The target is an aspartyl protease from Cyanobacteriota.

Target sequence: MIQGIFGSEGQLFFELDLITNDGLNLPVDAMLDTGFTGFLAINKQDLDSLDWIYIGKERLRTAQGETKFSTYSGKILLDEQEYQIPVYAGDEITEILLGSKWLKILPLVANYQAGLLTLG

Starting minibinder sequence: QRLTPHQRRQIQAVVDAPEPSPQALKELLRIALRGLSGDKEALRRLIAQLSRLYDRVRAAGGDPETLAEIAFVIRLLGRRAQ

All structures and changes in binding described here are computational predictions, and none has been confirmed by measurement.

Would a variant with binder leucine 29 mutated to glutamate outcompete the starting design, our baseline? No, it is predicted to lose badly. Leu29, on helix 2, rests against the target's Leu26, and the variant has no reliable bound pose. A charge is probably a poor partner for that greasy side chain.

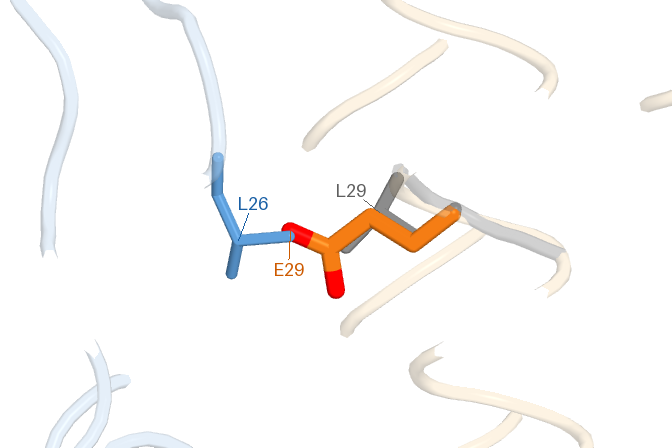
Leucine 29 to glutamate, laid onto the baseline pose, with the old side chain gray, the new one orange and target Leu26 blue. Dashes in these pictures mark polar contacts in a single prediction; the text follows the consensus of the predictions, so the two can differ.

Does arginine 30 to glutamate help or harm binding? It harms predicted binding severely. Arg30, also on helix 2, lies against target Leu24. The variant cannot be placed with confidence, so either the shorter side chain or the reversed charge could be responsible.

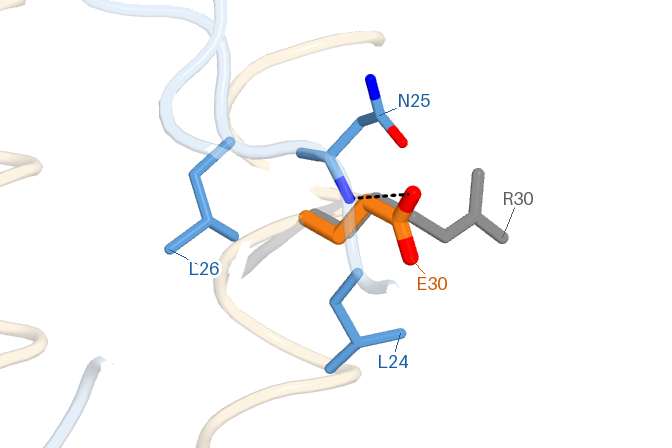
Arginine 30 to glutamate, with target Leu24, Asn25 and Leu26.

Does leucine 28 to glutamine weaken or strengthen the binder's grip? It weakens the modelled grip. The binder's Leu28, on helix 2, has no steady target contact, and the variant's pose is uncertain, so contacts don't explain the loss. The leucine may help support the binder's own fold.

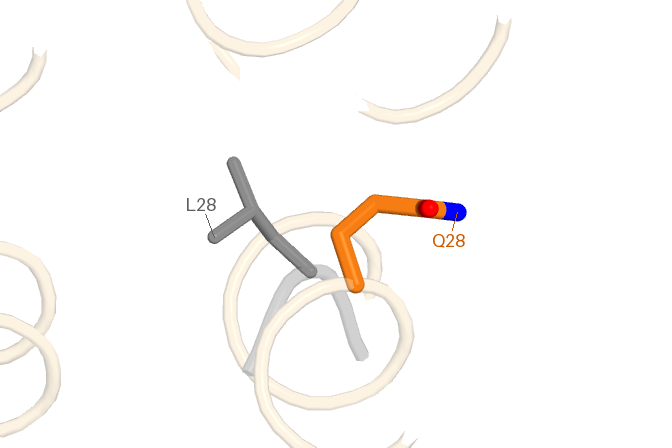
Leucine 28 to glutamine, with no target residue close enough to draw.

Would arginine 75 to alanine, together with arginine 80 to lysine, beat the baseline? No, the pair is expected to fall far behind. On helix 4, Arg75 touches target Gln45, hydrogen-bonds to its backbone and forms a salt bridge with target Asp46. Arg80 pairs with the target's Glu15 and Asp29. No dependable pose emerges for the variant. Alanine cannot make a salt bridge, and lysine offers fewer hydrogen bonds than arginine, but neither mutation can be blamed alone.

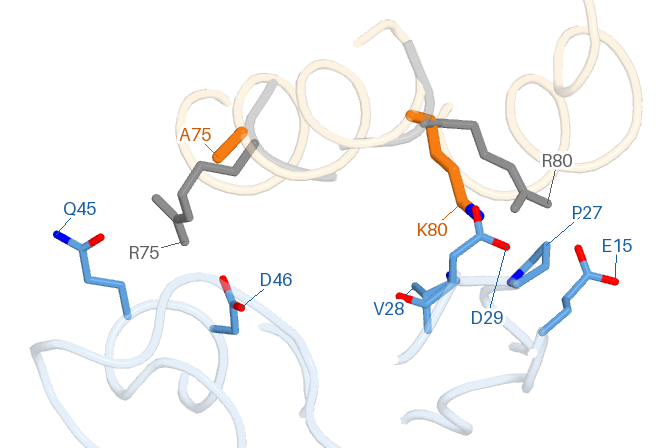
Arginine 75 to alanine and arginine 80 to lysine, laid onto the baseline pose, with target residues including Glu15, Asp29, Gln45 and Asp46.

Is it a help or a harm to combine glutamate 69 to asparagine with arginine 75 to histidine? A large harm, according to the prediction. In the baseline, Glu69 on helix 4 hydrogen-bonds to target Ser49, while Arg75 holds target Gln45 and Asp46. The new contacts are uncertain. Histidine, shorter and mostly neutral, is probably a poor substitute in the salt bridge, though the asparagine could also contribute.

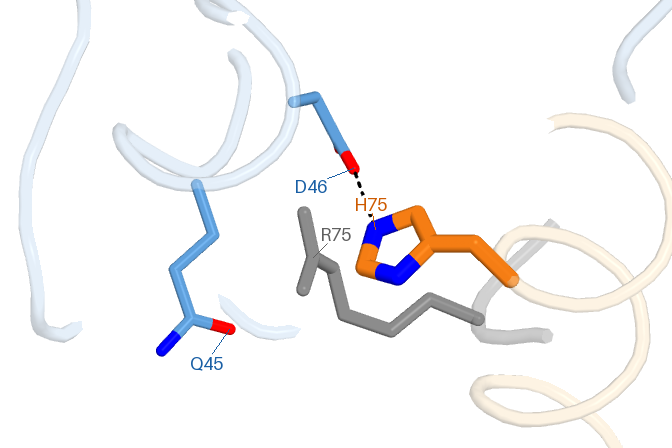
Arginine 75 to histidine, with target Gln45 and Asp46.

Does phenylalanine 72 to leucine loosen or tighten the grip? It loosens the computed grip greatly. Phe72 extends from helix 4 across the target's Leu26, Asp46 and Ser49, and the leucine variant finds no convincing pose. Being hydrophobic seems insufficient here, perhaps because the site needs the ring's broad face.

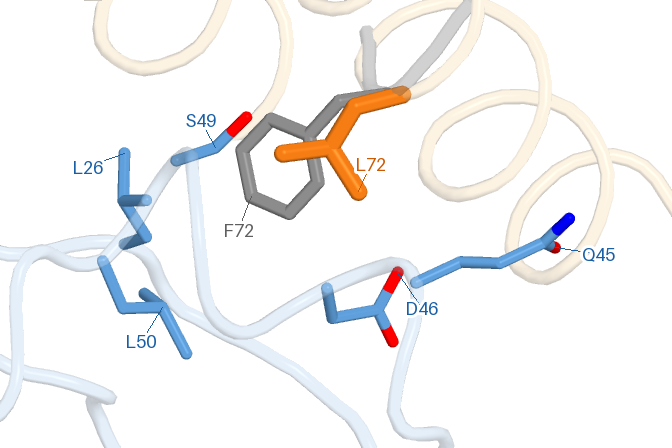
Phenylalanine 72 to leucine, laid onto the baseline pose, with target residues including Leu26, Asp46 and Ser49.

Would glutamate 69 to tyrosine win out over the baseline? No, it is predicted to lose. The mutation replaces the binder's hydrogen-bond partner for target Ser49 with a bulky ring. That ring may be hard to accommodate, though the variant's placement is too uncertain to show it.

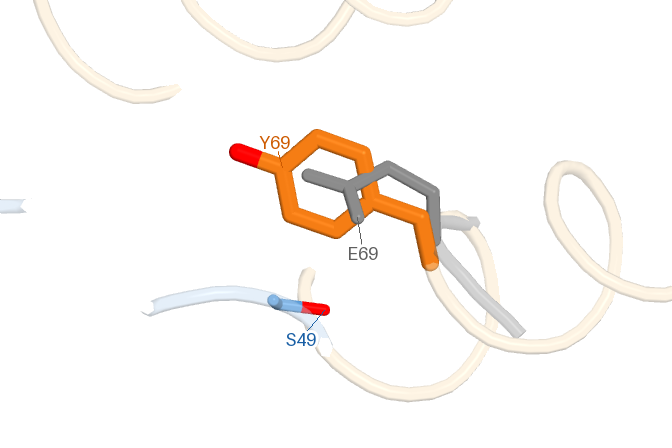
Glutamate 69 to tyrosine, laid onto the baseline pose, with target Ser49.

Does lysine 26 to histidine help or hurt? It hurts predicted binding badly. The binder's Lys26, on helix 2, lies against target Leu24 and Ser49 and hydrogen-bonds to the serine's backbone. The variant has no trustworthy pose. A rigid ring may fit poorly where the flexible lysine sits.

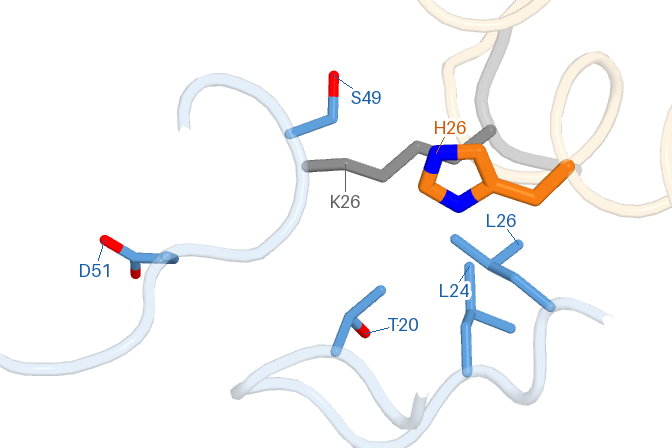
Lysine 26 to histidine, with target residues including Leu24, Leu26 and Ser49.

Is the grip weaker or stronger with leucine 29 to phenylalanine? Much weaker, as modelled. The binder's leucine meets target Leu26, whereas the phenylalanine variant has no well-defined fit. Since glutamate also fares badly here, the position probably cares about size and shape as well as hydrophobicity.

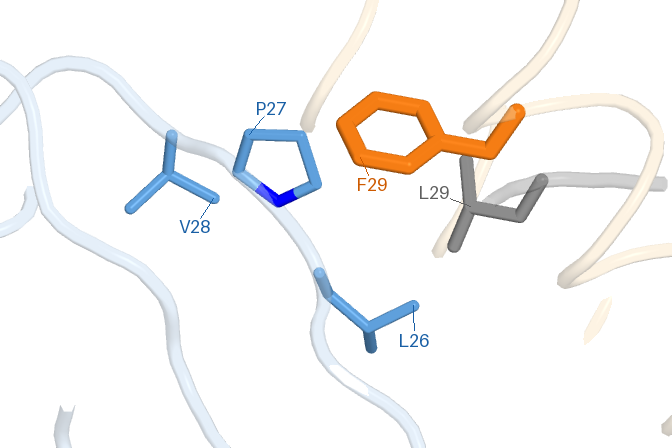
Leucine 29 to phenylalanine, with target Leu26, Pro27 and Val28.

Would alanine 48 to glutamate outcompete the baseline? Probably not, as they are predicted to be about evenly matched. Neither side chain at this helix 3 position keeps contact with the target, which likely explains the tolerance. The starting design remains the baseline.

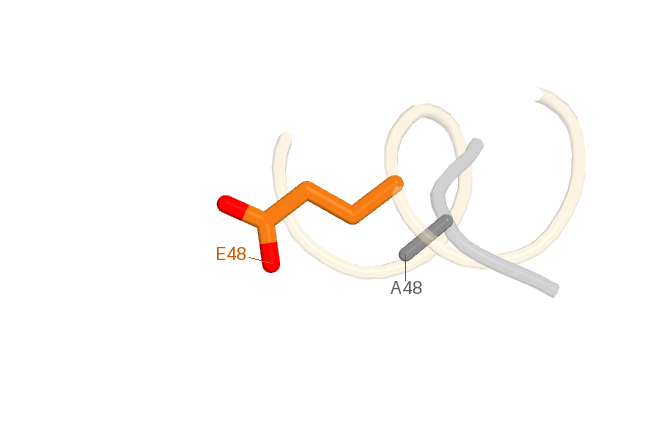
Alanine 48 to glutamate, with no target residue close enough to draw.

Does lysine 26 to alanine help or harm? It helps predicted binding, and this variant becomes the baseline. The lysine's contacts with target Ser49 disappear, and alanine only grazes the target from Leu24 through Pro27.

The binder also shifts. Its Leu29 moves from target Leu26 to Pro27, its Arg30 gains salt bridges with target Glu15 and Asp17, and its Arg34 lets go of target Asp17 and Pro27. A small side chain may allow a better seating that lysine and histidine both obstruct.

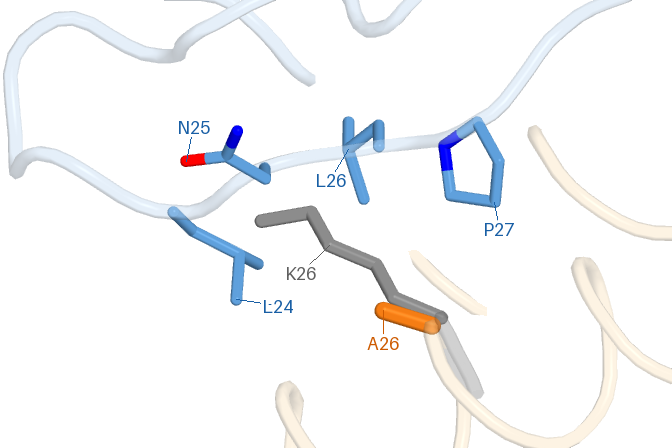
Lysine 26 to alanine, with the old binder laid onto the new pose, beside target Leu24, Asn25, Leu26 and Pro27.

Does glutamate 65 to arginine weaken or strengthen the hold? It strengthens the predicted hold and is carried forward. Glu65, on helix 4, puts a negative charge near the target's Asp22, whereas Arg65 forms a salt bridge with it. Turning repulsion into attraction is the likely benefit.

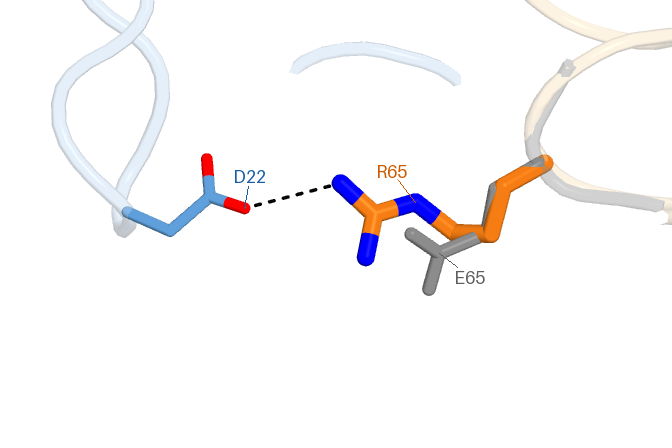
Glutamate 65 to arginine, with target Asp22.

Would glutamate 69 to valine beat this baseline? Yes, by a wide predicted margin, and the mutation is kept. In the current pose, Glu69 only brushes the target's Leu24, Leu26 and Ser49. Valine does the same, so the contacts don't explain the gain. Possibly a compact, nonpolar residue avoids the cost of partly burying a charge beside the leucines, without bringing tyrosine's bulk.

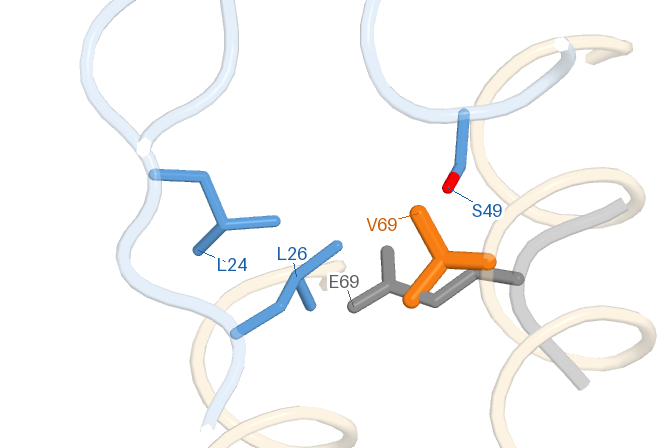
Glutamate 69 to valine, with target Leu24, Leu26 and Ser49.

Is leucine 29 to isoleucine helpful or harmful? Neither, really: computed binding is about the same, and the baseline keeps leucine. Both side chains rest on target Pro27. The binder's Leu33 and Arg80 pick up packing against target Asp29, with no clear benefit. A hydrophobic residue of the same size appears to serve about equally well.

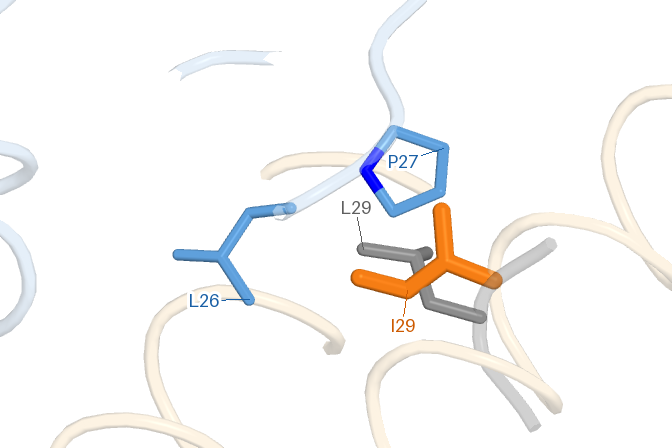
Leucine 29 to isoleucine, with target Leu26 and Pro27.

Do glutamine 23 to methionine and leucine 76 to glutamine together loosen or tighten the grip? They tighten the modelled grip, and both join the baseline. On helix 2, Gln23 sits against target Leu24, which methionine only skims. On helix 4, Gln76 preserves the leucine's contact with target Val28 and adds a hydrogen bond to target Asp46.

Meanwhile, binder Arg79 gains contact with target Glu95, and binder Arg80 loses its salt bridge and backbone hydrogen bond to target Asp29. Glutamine may suit a spot where nonpolar and acidic surfaces meet, but the credit belongs to the pair.

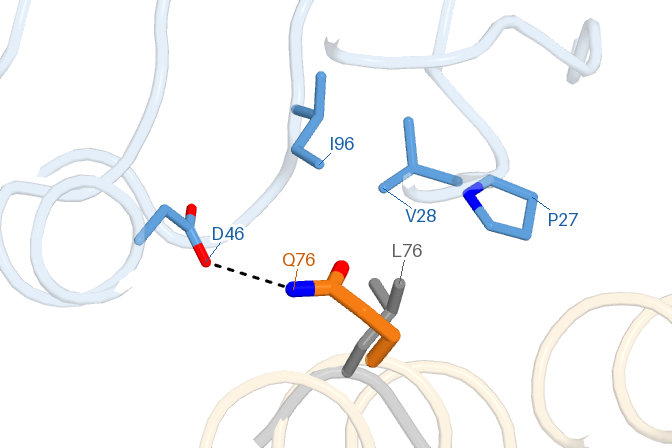
Leucine 76 to glutamine, with target Pro27, Val28, Asp46 and Ile96.

Would arginine 34 to serine plus arginine 75 to lysine outcompete the baseline? No, the variant is expected to lose, and neither mutation is kept. On helix 2, serine gives up Arg34's salt bridge with target Glu15. Lys75 still pairs with target Asp46 but lacks the arginine's contact with target Gln45.

Elsewhere, binder Arg30 loses its bridge to target Glu15, binder Leu33 leaves target Val28, and binder Gln76 loses its hydrogen bond to target Asp46. New packing by binder Met23 and Ala26 on target Leu24, and by binder Ala68 on target Asp48, apparently cannot compensate. Either mutation, or both, could be the cause.

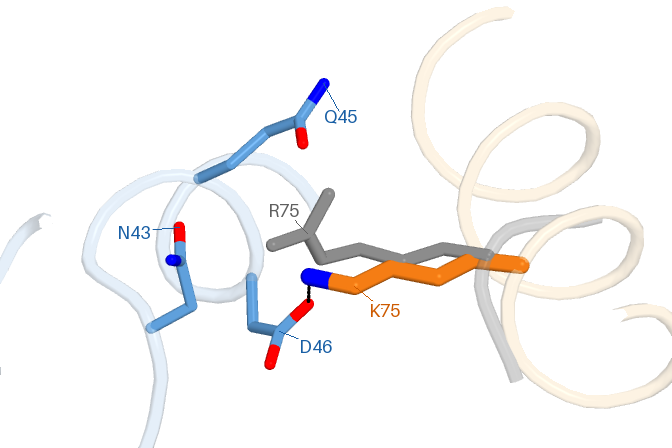
Arginine 75 to lysine, with target Asn43, Gln45 and Asp46.

The best design overall carries glutamine 23 to methionine, lysine 26 to alanine, glutamate 65 to arginine, glutamate 69 to valine and leucine 76 to glutamine. It is predicted to bind far better than the starting design, with a confidently modelled interface.

Final sequence: QRLTPHQRRQIQAVVDAPEPSPMALAELLRIALRGLSGDKEALRRLIAQLSRLYDRVRAAGGDPRTLAVIAFVIRQLGRRAQ

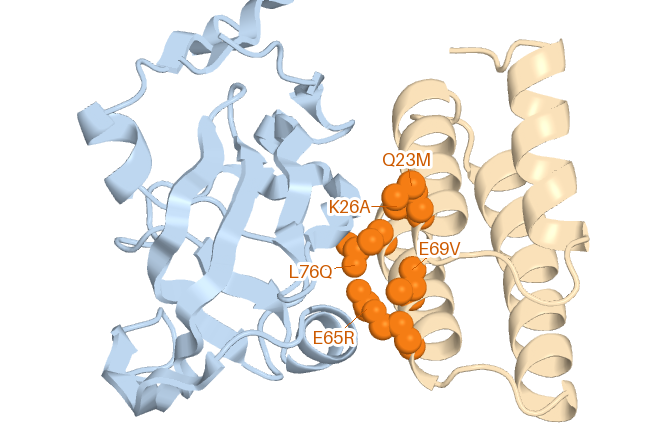
The final complex, with the target pale blue, the binder pale orange and the side chains that differ from the start as orange spheres.

For this target, the predictions favor a hydrophobic center bordered by positive charge. Binder Phe72 supplies an aromatic ring that spans the target's Leu18, Leu26, Val28, Asp46 and Ser49. Leucine or isoleucine at binder position 29 covers target Pro27, binder Leu33 meets target Pro27 and Val28, and binder Ala68 rests on target Ser49. Compact, nonpolar residues are favored near the target's Leu24 and Leu26: alanine at binder position 26 and especially valine at 69.

Around that center, binder arginines meet target acids: Arg30 pairs with Glu15 and Asp17, Arg34 with Glu15, Arg65 with Asp22, Arg75 and Arg79 with Asp46, and Arg80 with Glu95. Binder Gln76 adds a hydrogen bond to target Asp46, though it is tested only alongside Met23.

On the binder, the predictions argue against glutamate at 29, 30, 65 or 69, rings at 26, 29 or 69, glutamine at 28 and leucine at 72. They also favor keeping Arg75, since every variant that replaces it does worse, although each of those carries a second mutation.